The target is a bacterial RelE family toxin, part of a toxin-antitoxin system.

Target sequence: MIQSFGDRETERLSAREPVPSLDPRIARVALRKLRQIDAACRLEDLRIPPGNRLELLRVDRAGQYSIRINDQWRICFKWGDAGPEGVEIVDYH

Starting nanobody, numbered sequentially along the chain: QVQLVESGGGLVQPGGSLRLSCAASGFTFSNYIMYWVRQPPGKGLEWVSGIAPRSRFIIYADSVEGRFTIIRDNDKKMVYLQMTSLKTEDTAVYYCAKGNDSVNNYELDYEGQGTQVTVSS

Here is the predicted structure of the unmutated complex.
Amino acid sequence: MIQSFGDRETERLSAREPVPSLDPRIARVALRKLRQIDAACRLEDLRIPPGNRLELLRVDRAGQYSIRINDQWRICFKWGDAGPEGVEIVDYH
Amino acid sequence: QVQLVESGGGLVQPGGSLRLSCAASGFTFSNYIMYWVRQPPGKGLEWVSGIAPRSRFIIYADSVEGRFTIIRDNDKKMVYLQMTSLKTEDTAVYYCAKGNDSVNNYELDYEGQGTQVTVSS
Repeated sequence: MIQSFGDRETERLSAREPVPSLDPRIARVALRKLRQIDAACRLEDLRIPPGNRLELLRVDRAGQYSIRINDQWRICFKWGDAGPEGVEIVDYH
Repeated sequence: QVQLVESGGGLVQPGGSLRLSCAASGFTFSNYIMYWVRQPPGKGLEWVSGIAPRSRFIIYADSVEGRFTIIRDNDKKMVYLQMTSLKTEDTAVYYCAKGNDSVNNYELDYEGQGTQVTVSS
């Protein structure tokens, strides 16, 4: 279960509220993946599907993980003791 | 050494049902995520479903959710795909695949010949 969000707009999308700044196609995929993050019991569950490309991040987001929405957009989070924290949709252009 | 042997495919009419089986050997089956992937005629591989080692986390592709059920039996080293409400677009060769245990490696190991599913009226 998601413990916290890294920004207000990710929190709004997760609550099925409109996020006008986000392309509807990205938002739809992002919401699906937020549901998967919320349901995950272990970090390794997020290897499903393999297109998530679960990755341990380095440098400016060291200690966080990401899964891909597409080649540009990702969802980043920390895996804490009680589950995912600081969950945030990020533009990786 | 890793072996994945798919079976249970066949010709079925739209709306029909079919159960695919995958027999696994050559690795510690209970430690790995298992997948079904498929290759429609003239297209690349597409992911269908995945199941965590202890069966408590299961994800389906949007196109099959509600119609397909993935099941694993760790004692028998088997993974199954129960397919219902089959459509012509489900026609494909279905492969069982083993996940990788490296954090940054998202490649799948699939080594079987697959099993053909043909949905045709």

All structures and binding effects described here are computed, not measured.

The first mutant carries Asn104→Tyr. The binder's Asn104 lies against target Glu55 and hydrogen-bonds to the backbone of target Leu56. The mutation is predicted to impair binding, so the starting design remains the baseline. No reliable binding pose emerges, but the bulky ring probably cannot reproduce the small amide's hydrogen bond.

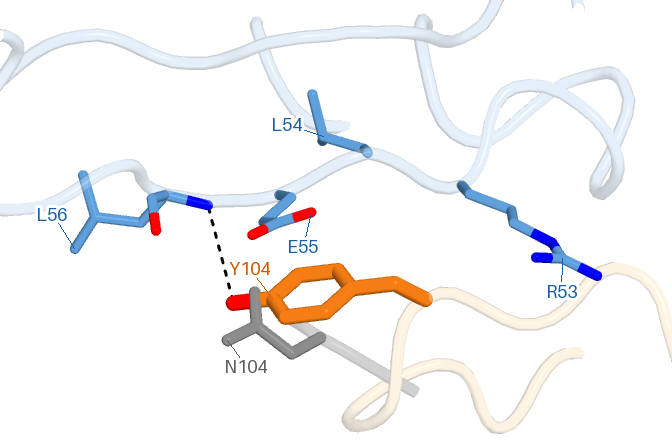
Asn104→Tyr, with the old side chain gray, the new one orange, and target Arg53, Leu54, Glu55 and Leu56 blue. Dashes in these pictures mark polar contacts in a single prediction; the discussion ignores those that don't recur across predictions.

Ile33→Leu alters a binder residue that rests on target Arg47 and Ile48. The prediction is a regression from the baseline, and isoleucine stays. The mutant cannot be placed with confidence; moving the side chain's branch point may disturb packing in this version of the interface.

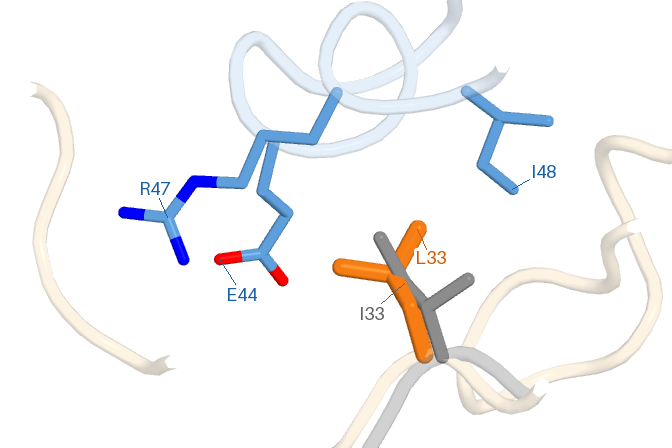
Ile33→Leu beside target Glu44, Arg47 and Ile48.

Phe57→Ile removes a binder ring that touches target Ala39, Ala40, Asp45 and Ile48. It makes predicted binding weaker and is set aside. The new contacts are uncertain, but isoleucine is probably too small to span this largely helical patch.

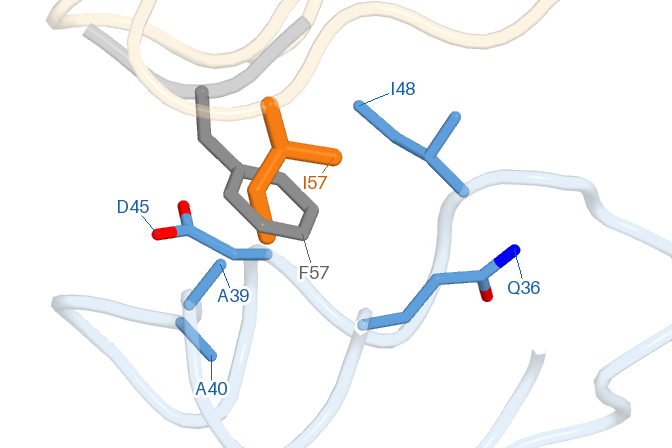
Phe57→Ile with target Gln36, Ala39, Ala40, Asp45 and Ile48.

Ile59→Trp enlarges a binder side chain that meets target Gln36 and Ile48. With tryptophan installed, the nanobody is expected to be an inferior binder, so Ile59 remains. No dependable pose results, perhaps because the indole needs more room than the site offers.

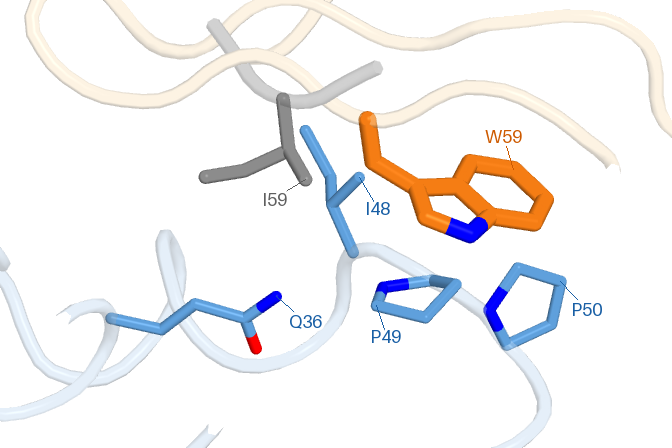
Ile59→Trp near target Gln36, Ile48, Pro49 and Pro50.

Ala52→Phe and Asn100→Trp come together. Binder Ala52 only grazes target Asp45 and Ile48, as binder Asn100 does target Arg47. The prediction is that the pair weakens binding, and neither is kept. The pose is unresolved; crowding is plausible, but either large side chain could be responsible.

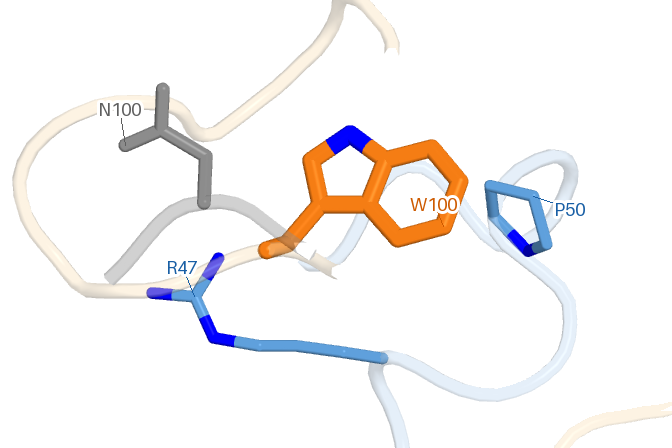
Asn100→Trp, overlaid on the baseline pose, with target Arg47 and Pro50.

Asn104→Thr replaces the binder amide that contacts target Glu55 and the Leu56 backbone. With threonine in place, modelled engagement is worse than the baseline's, and the mutation is dropped. There is no trustworthy pose, but the result suggests that polarity is insufficient without asparagine's reach and geometry.

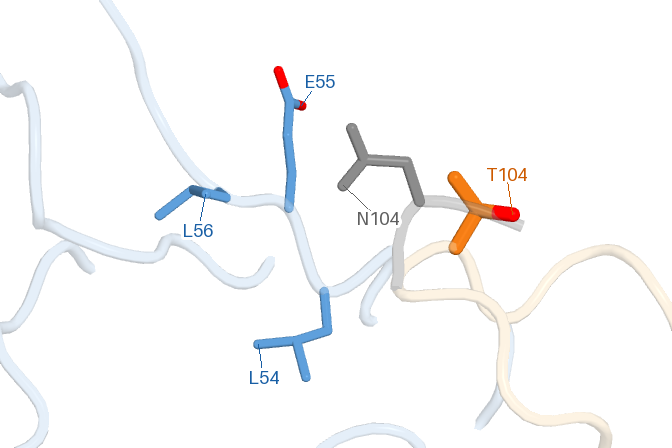
Asn104→Thr beside target Leu54, Glu55 and Leu56.

Pro53→Arg changes a binder residue with no steady target contact. The prediction is an improvement, and this mutant becomes the baseline. The arginine lies against target Glu44 and forms a salt bridge with it, which probably outweighs repulsion from nearby target Arg42. Binder Ile33 also gains contact with Glu44, while binder Asp62 loses its salt bridge to target Arg32.

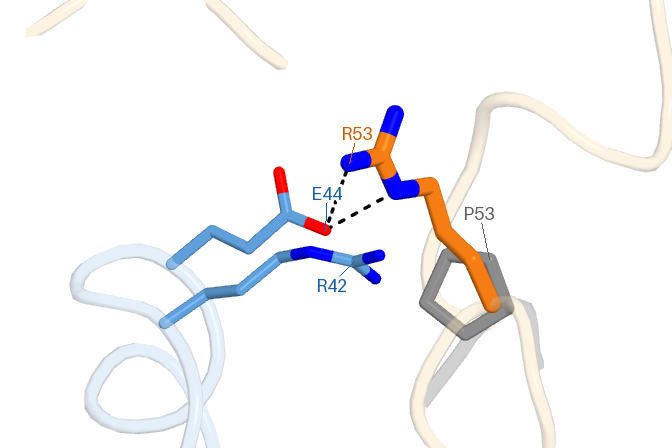
Pro53→Arg with target Arg42 and Glu44.

Asn104→Thr is tried on this new baseline, where the asparagine still meets target Glu55 and the Leu56 backbone. The computed result is a regression, so Asn104 stays. Again the pose is uncertain, and the added salt bridge apparently does not make the amide dispensable.

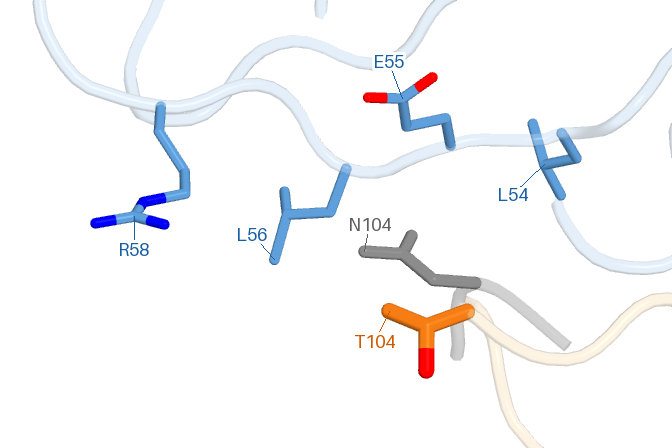
Asn104→Thr near target Leu54, Glu55, Leu56 and Arg58.

Asn104→Asp and Asn105→Asp turn two binder amides into acids. The first contacts target Glu55 and Leu56; the second makes a backbone hydrogen bond to target Arg47. Together the mutations make predicted binding far weaker and are discarded. No convincing pose is found. Repulsion from Glu55 and the loss of an amide hydrogen-bond donor are plausible causes, though the two mutations cannot be judged separately.

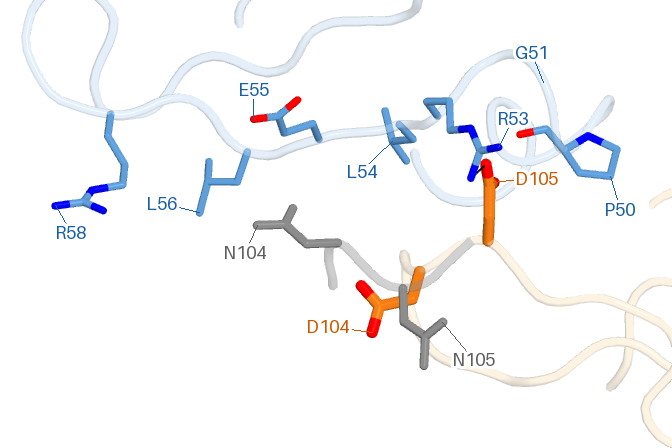
Asn104→Asp and Asn105→Asp among target residues including Arg53, Glu55 and Leu56.

Arg54→Glu reverses a binder charge close to target Arg42. With glutamate installed, the nanobody is predicted to be a superior binder and becomes the baseline. Glu54 forms a salt bridge with Arg42, although binder Val103 loses contact with target Leu56. Turning repulsion into attraction likely explains the gain.

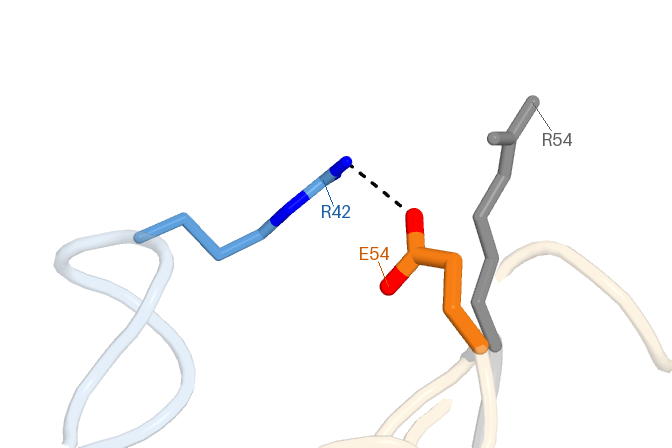
Arg54→Glu beside target Arg42.

Tyr35→Leu replaces a binder residue that hydrogen-bonds to the backbone of target Arg47 and rests on target Ile48 and Pro50. The mutant is predicted to engage the target about as well as the baseline, which keeps its tyrosine. Leucine merely brushes Ile48 and Pro50, while binder Val103 regains target Leu56. The contacts do not readily explain why so little changes.

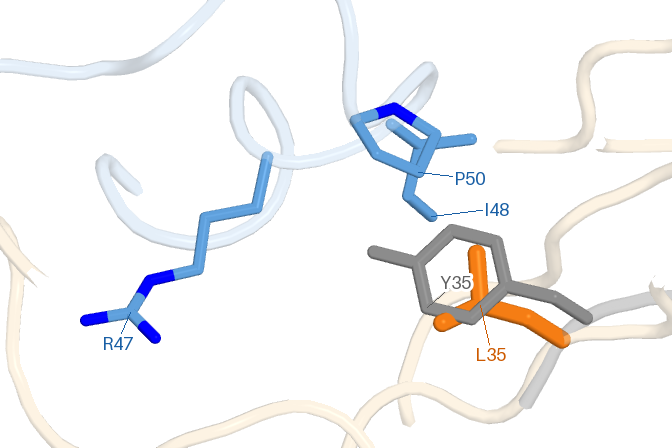
Tyr35→Leu with target Arg47, Ile48 and Pro50.

Arg53→Trp exchanges the binder arginine that pairs with target Glu44 near target Arg42. A large impairment is predicted, and arginine is retained. No reliable pose emerges, but a neutral indole cannot form the salt bridge, suggesting that this position needs charge more than bulk.

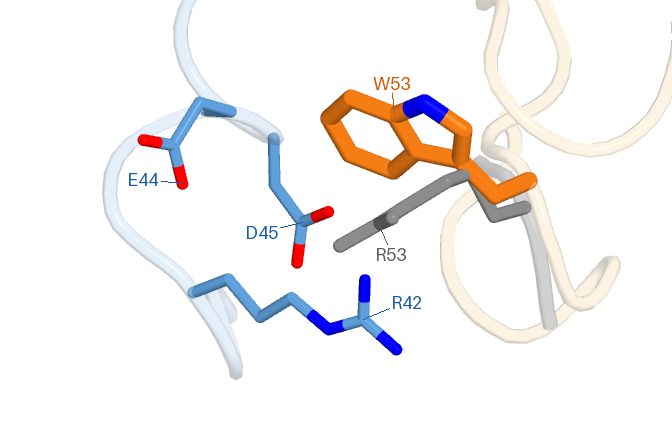
Arg53→Trp near target Arg42, Glu44 and Asp45.

Asn100→Pro and Val103→Ile alter two binder residues that scarcely reach target Arg47. The computed result is an improvement on the baseline, and both are carried forward. Pro100 now sits against Arg47, and Ile103 makes a backbone hydrogen bond to it. Proline may steady the loop and isoleucine may adjust its fit, but neither can be credited alone.

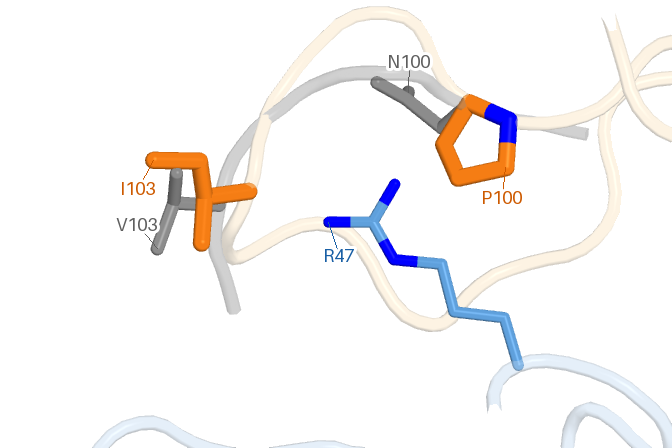
Asn100→Pro and Val103→Ile with target Arg47.

Glu54→Asp shortens the binder acid paired with target Arg42. It makes predicted binding stronger and joins the baseline. The salt bridge persists, so the contacts alone do not explain the gain; a shorter side chain may give up less freedom on binding.

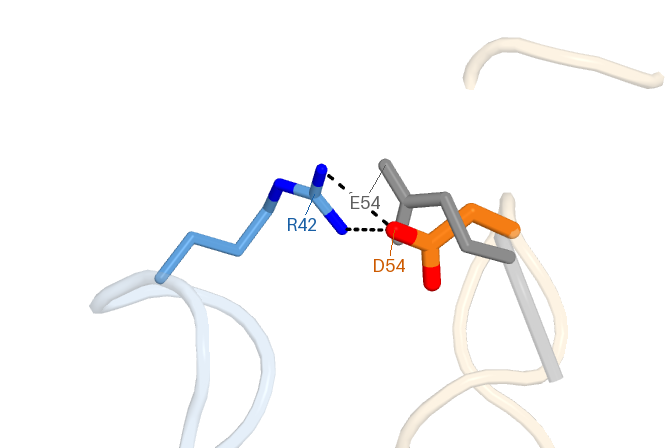
Glu54→Asp beside target Arg42.

Ile33→Leu returns, with the binder's isoleucine now touching target Glu44, Arg47 and Ile48. With leucine installed, the nanobody is expected to be a roughly equivalent binder, and Ile33 is kept. Leucine touches the same residues. Its earlier cost thus seems to depend on the surrounding interface.

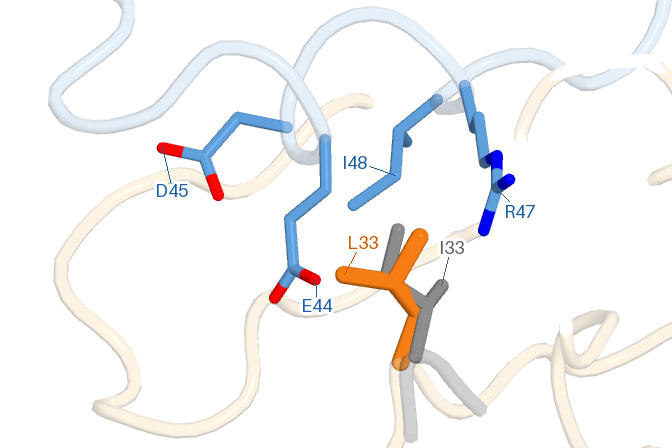
Ile33→Leu with target Glu44, Asp45, Arg47 and Ile48.

Ile103→Gly removes a binder side chain that, in the current baseline, leans on target Leu56. The prediction is that binding is about unchanged, so the baseline stands. Glycine makes a backbone hydrogen bond to target Arg47, while binder Ser102 loses its own and binder Arg53 no longer rests on target Arg42. The loop may rely more on its backbone here than on the side chain.

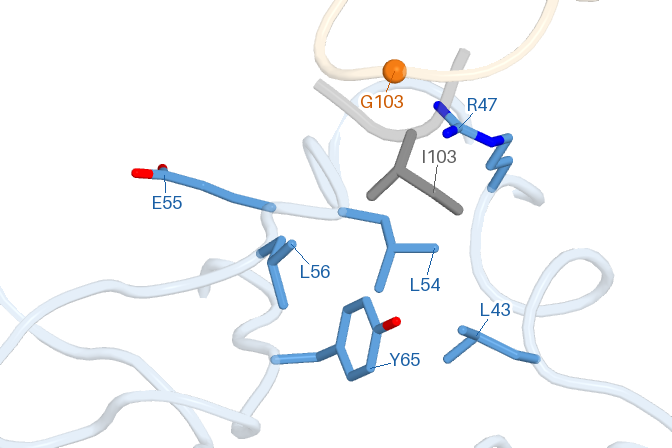
Ile103→Gly among target residues including Arg47, Leu56 and Tyr65.

Ile51→Trp and Ala52→Lys enlarge neighbouring binder residues. Both lightly touch target Ile48, and Ala52 also brushes target Asp45. With the pair in place, modelled engagement is far worse than the baseline's, and both are rejected. No pose is dependable; either mutation might crowd the interface or distort the adjoining binder loop.

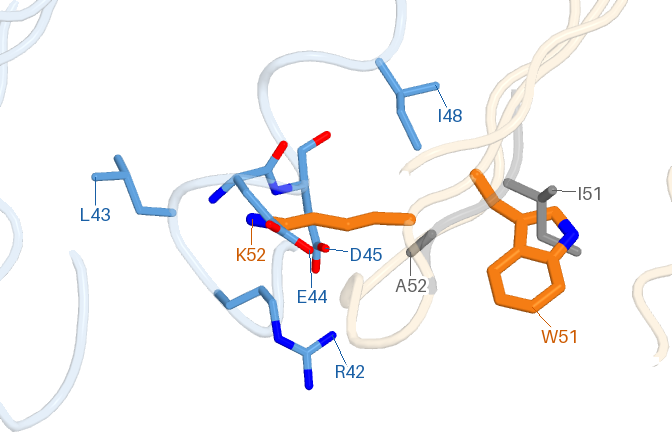
Ile51→Trp and Ala52→Lys, overlaid on the baseline pose, with target Arg42, Leu43, Glu44, Asp45 and Ile48.

Phe57→Ser removes the binder ring that now covers target Gln36, Ala39, Ala40, Asp45 and Ile48. The predicted impairment is large, and phenylalanine stays. Serine only skims Asp45 and Ile48, binder Asp54 comes near the like charge of target Asp45, and binder Ile59 picks up target Pro49. As with isoleucine at position 57, losing the broad ring is the likely cause.

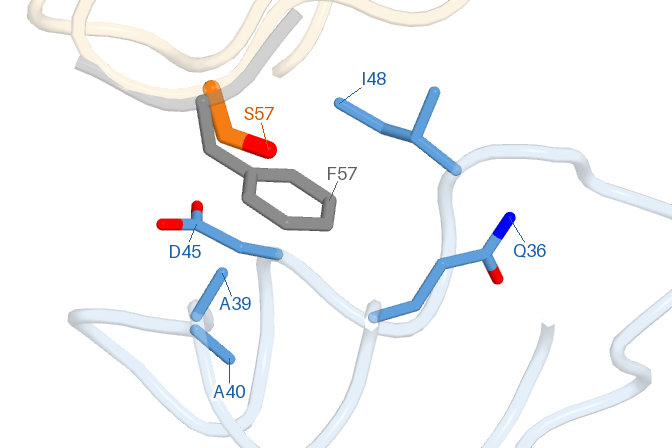
Phe57→Ser with target Gln36, Ala39, Ala40, Asp45 and Ile48.

The best design overall carries Pro53→Arg, Arg54→Asp, Asn100→Pro and Val103→Ile. Its interface is modelled with confidence, and it is predicted to bind far better than the starting nanobody.

Final sequence: QVQLVESGGGLVQPGGSLRLSCAASGFTFSNYIMYWVRQPPGKGLEWVSGIARDSRFIIYADSVEGRFTIIRDNDKKMVYLQMTSLKTEDTAVYYCAKGPDSINNYELDYEGQGTQVTVSS

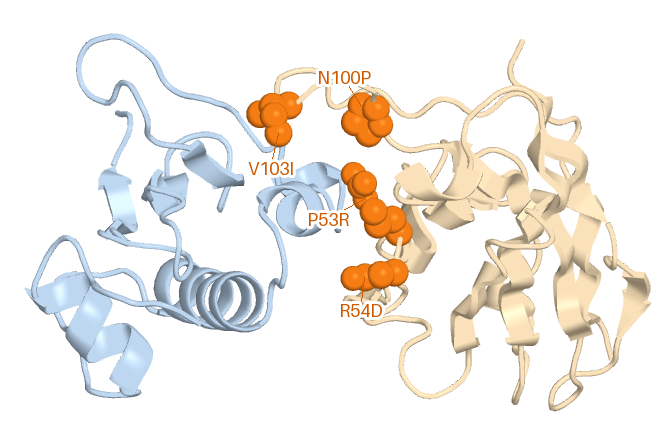
The final complex, with the target pale blue, the binder pale orange, and side chains that differ from the start as orange spheres.

Against this target, the predictions favor complementary charges: arginine at binder position 53 for target Glu44, and an acid at 54, preferably aspartate, for target Arg42. They favor phenylalanine at binder position 57, spread over the patch around target Ala39 and Ile48, with isoleucine rather than tryptophan at 59. In the binder loop facing target Arg47 and Leu56, they prefer Pro100 and Ile103 taken together, and asparagine at 104 to hydrogen-bond with the target's backbone.

Binder positions 33, 35 and 103 each tolerate a substitution in the improved designs, though isoleucine is the safer choice at 33. The predictions argue against shrinking Phe57, replacing Asn104, removing the positive charge at 53 or placing one at 54, and against the bulky pairs of mutations that include Ala52.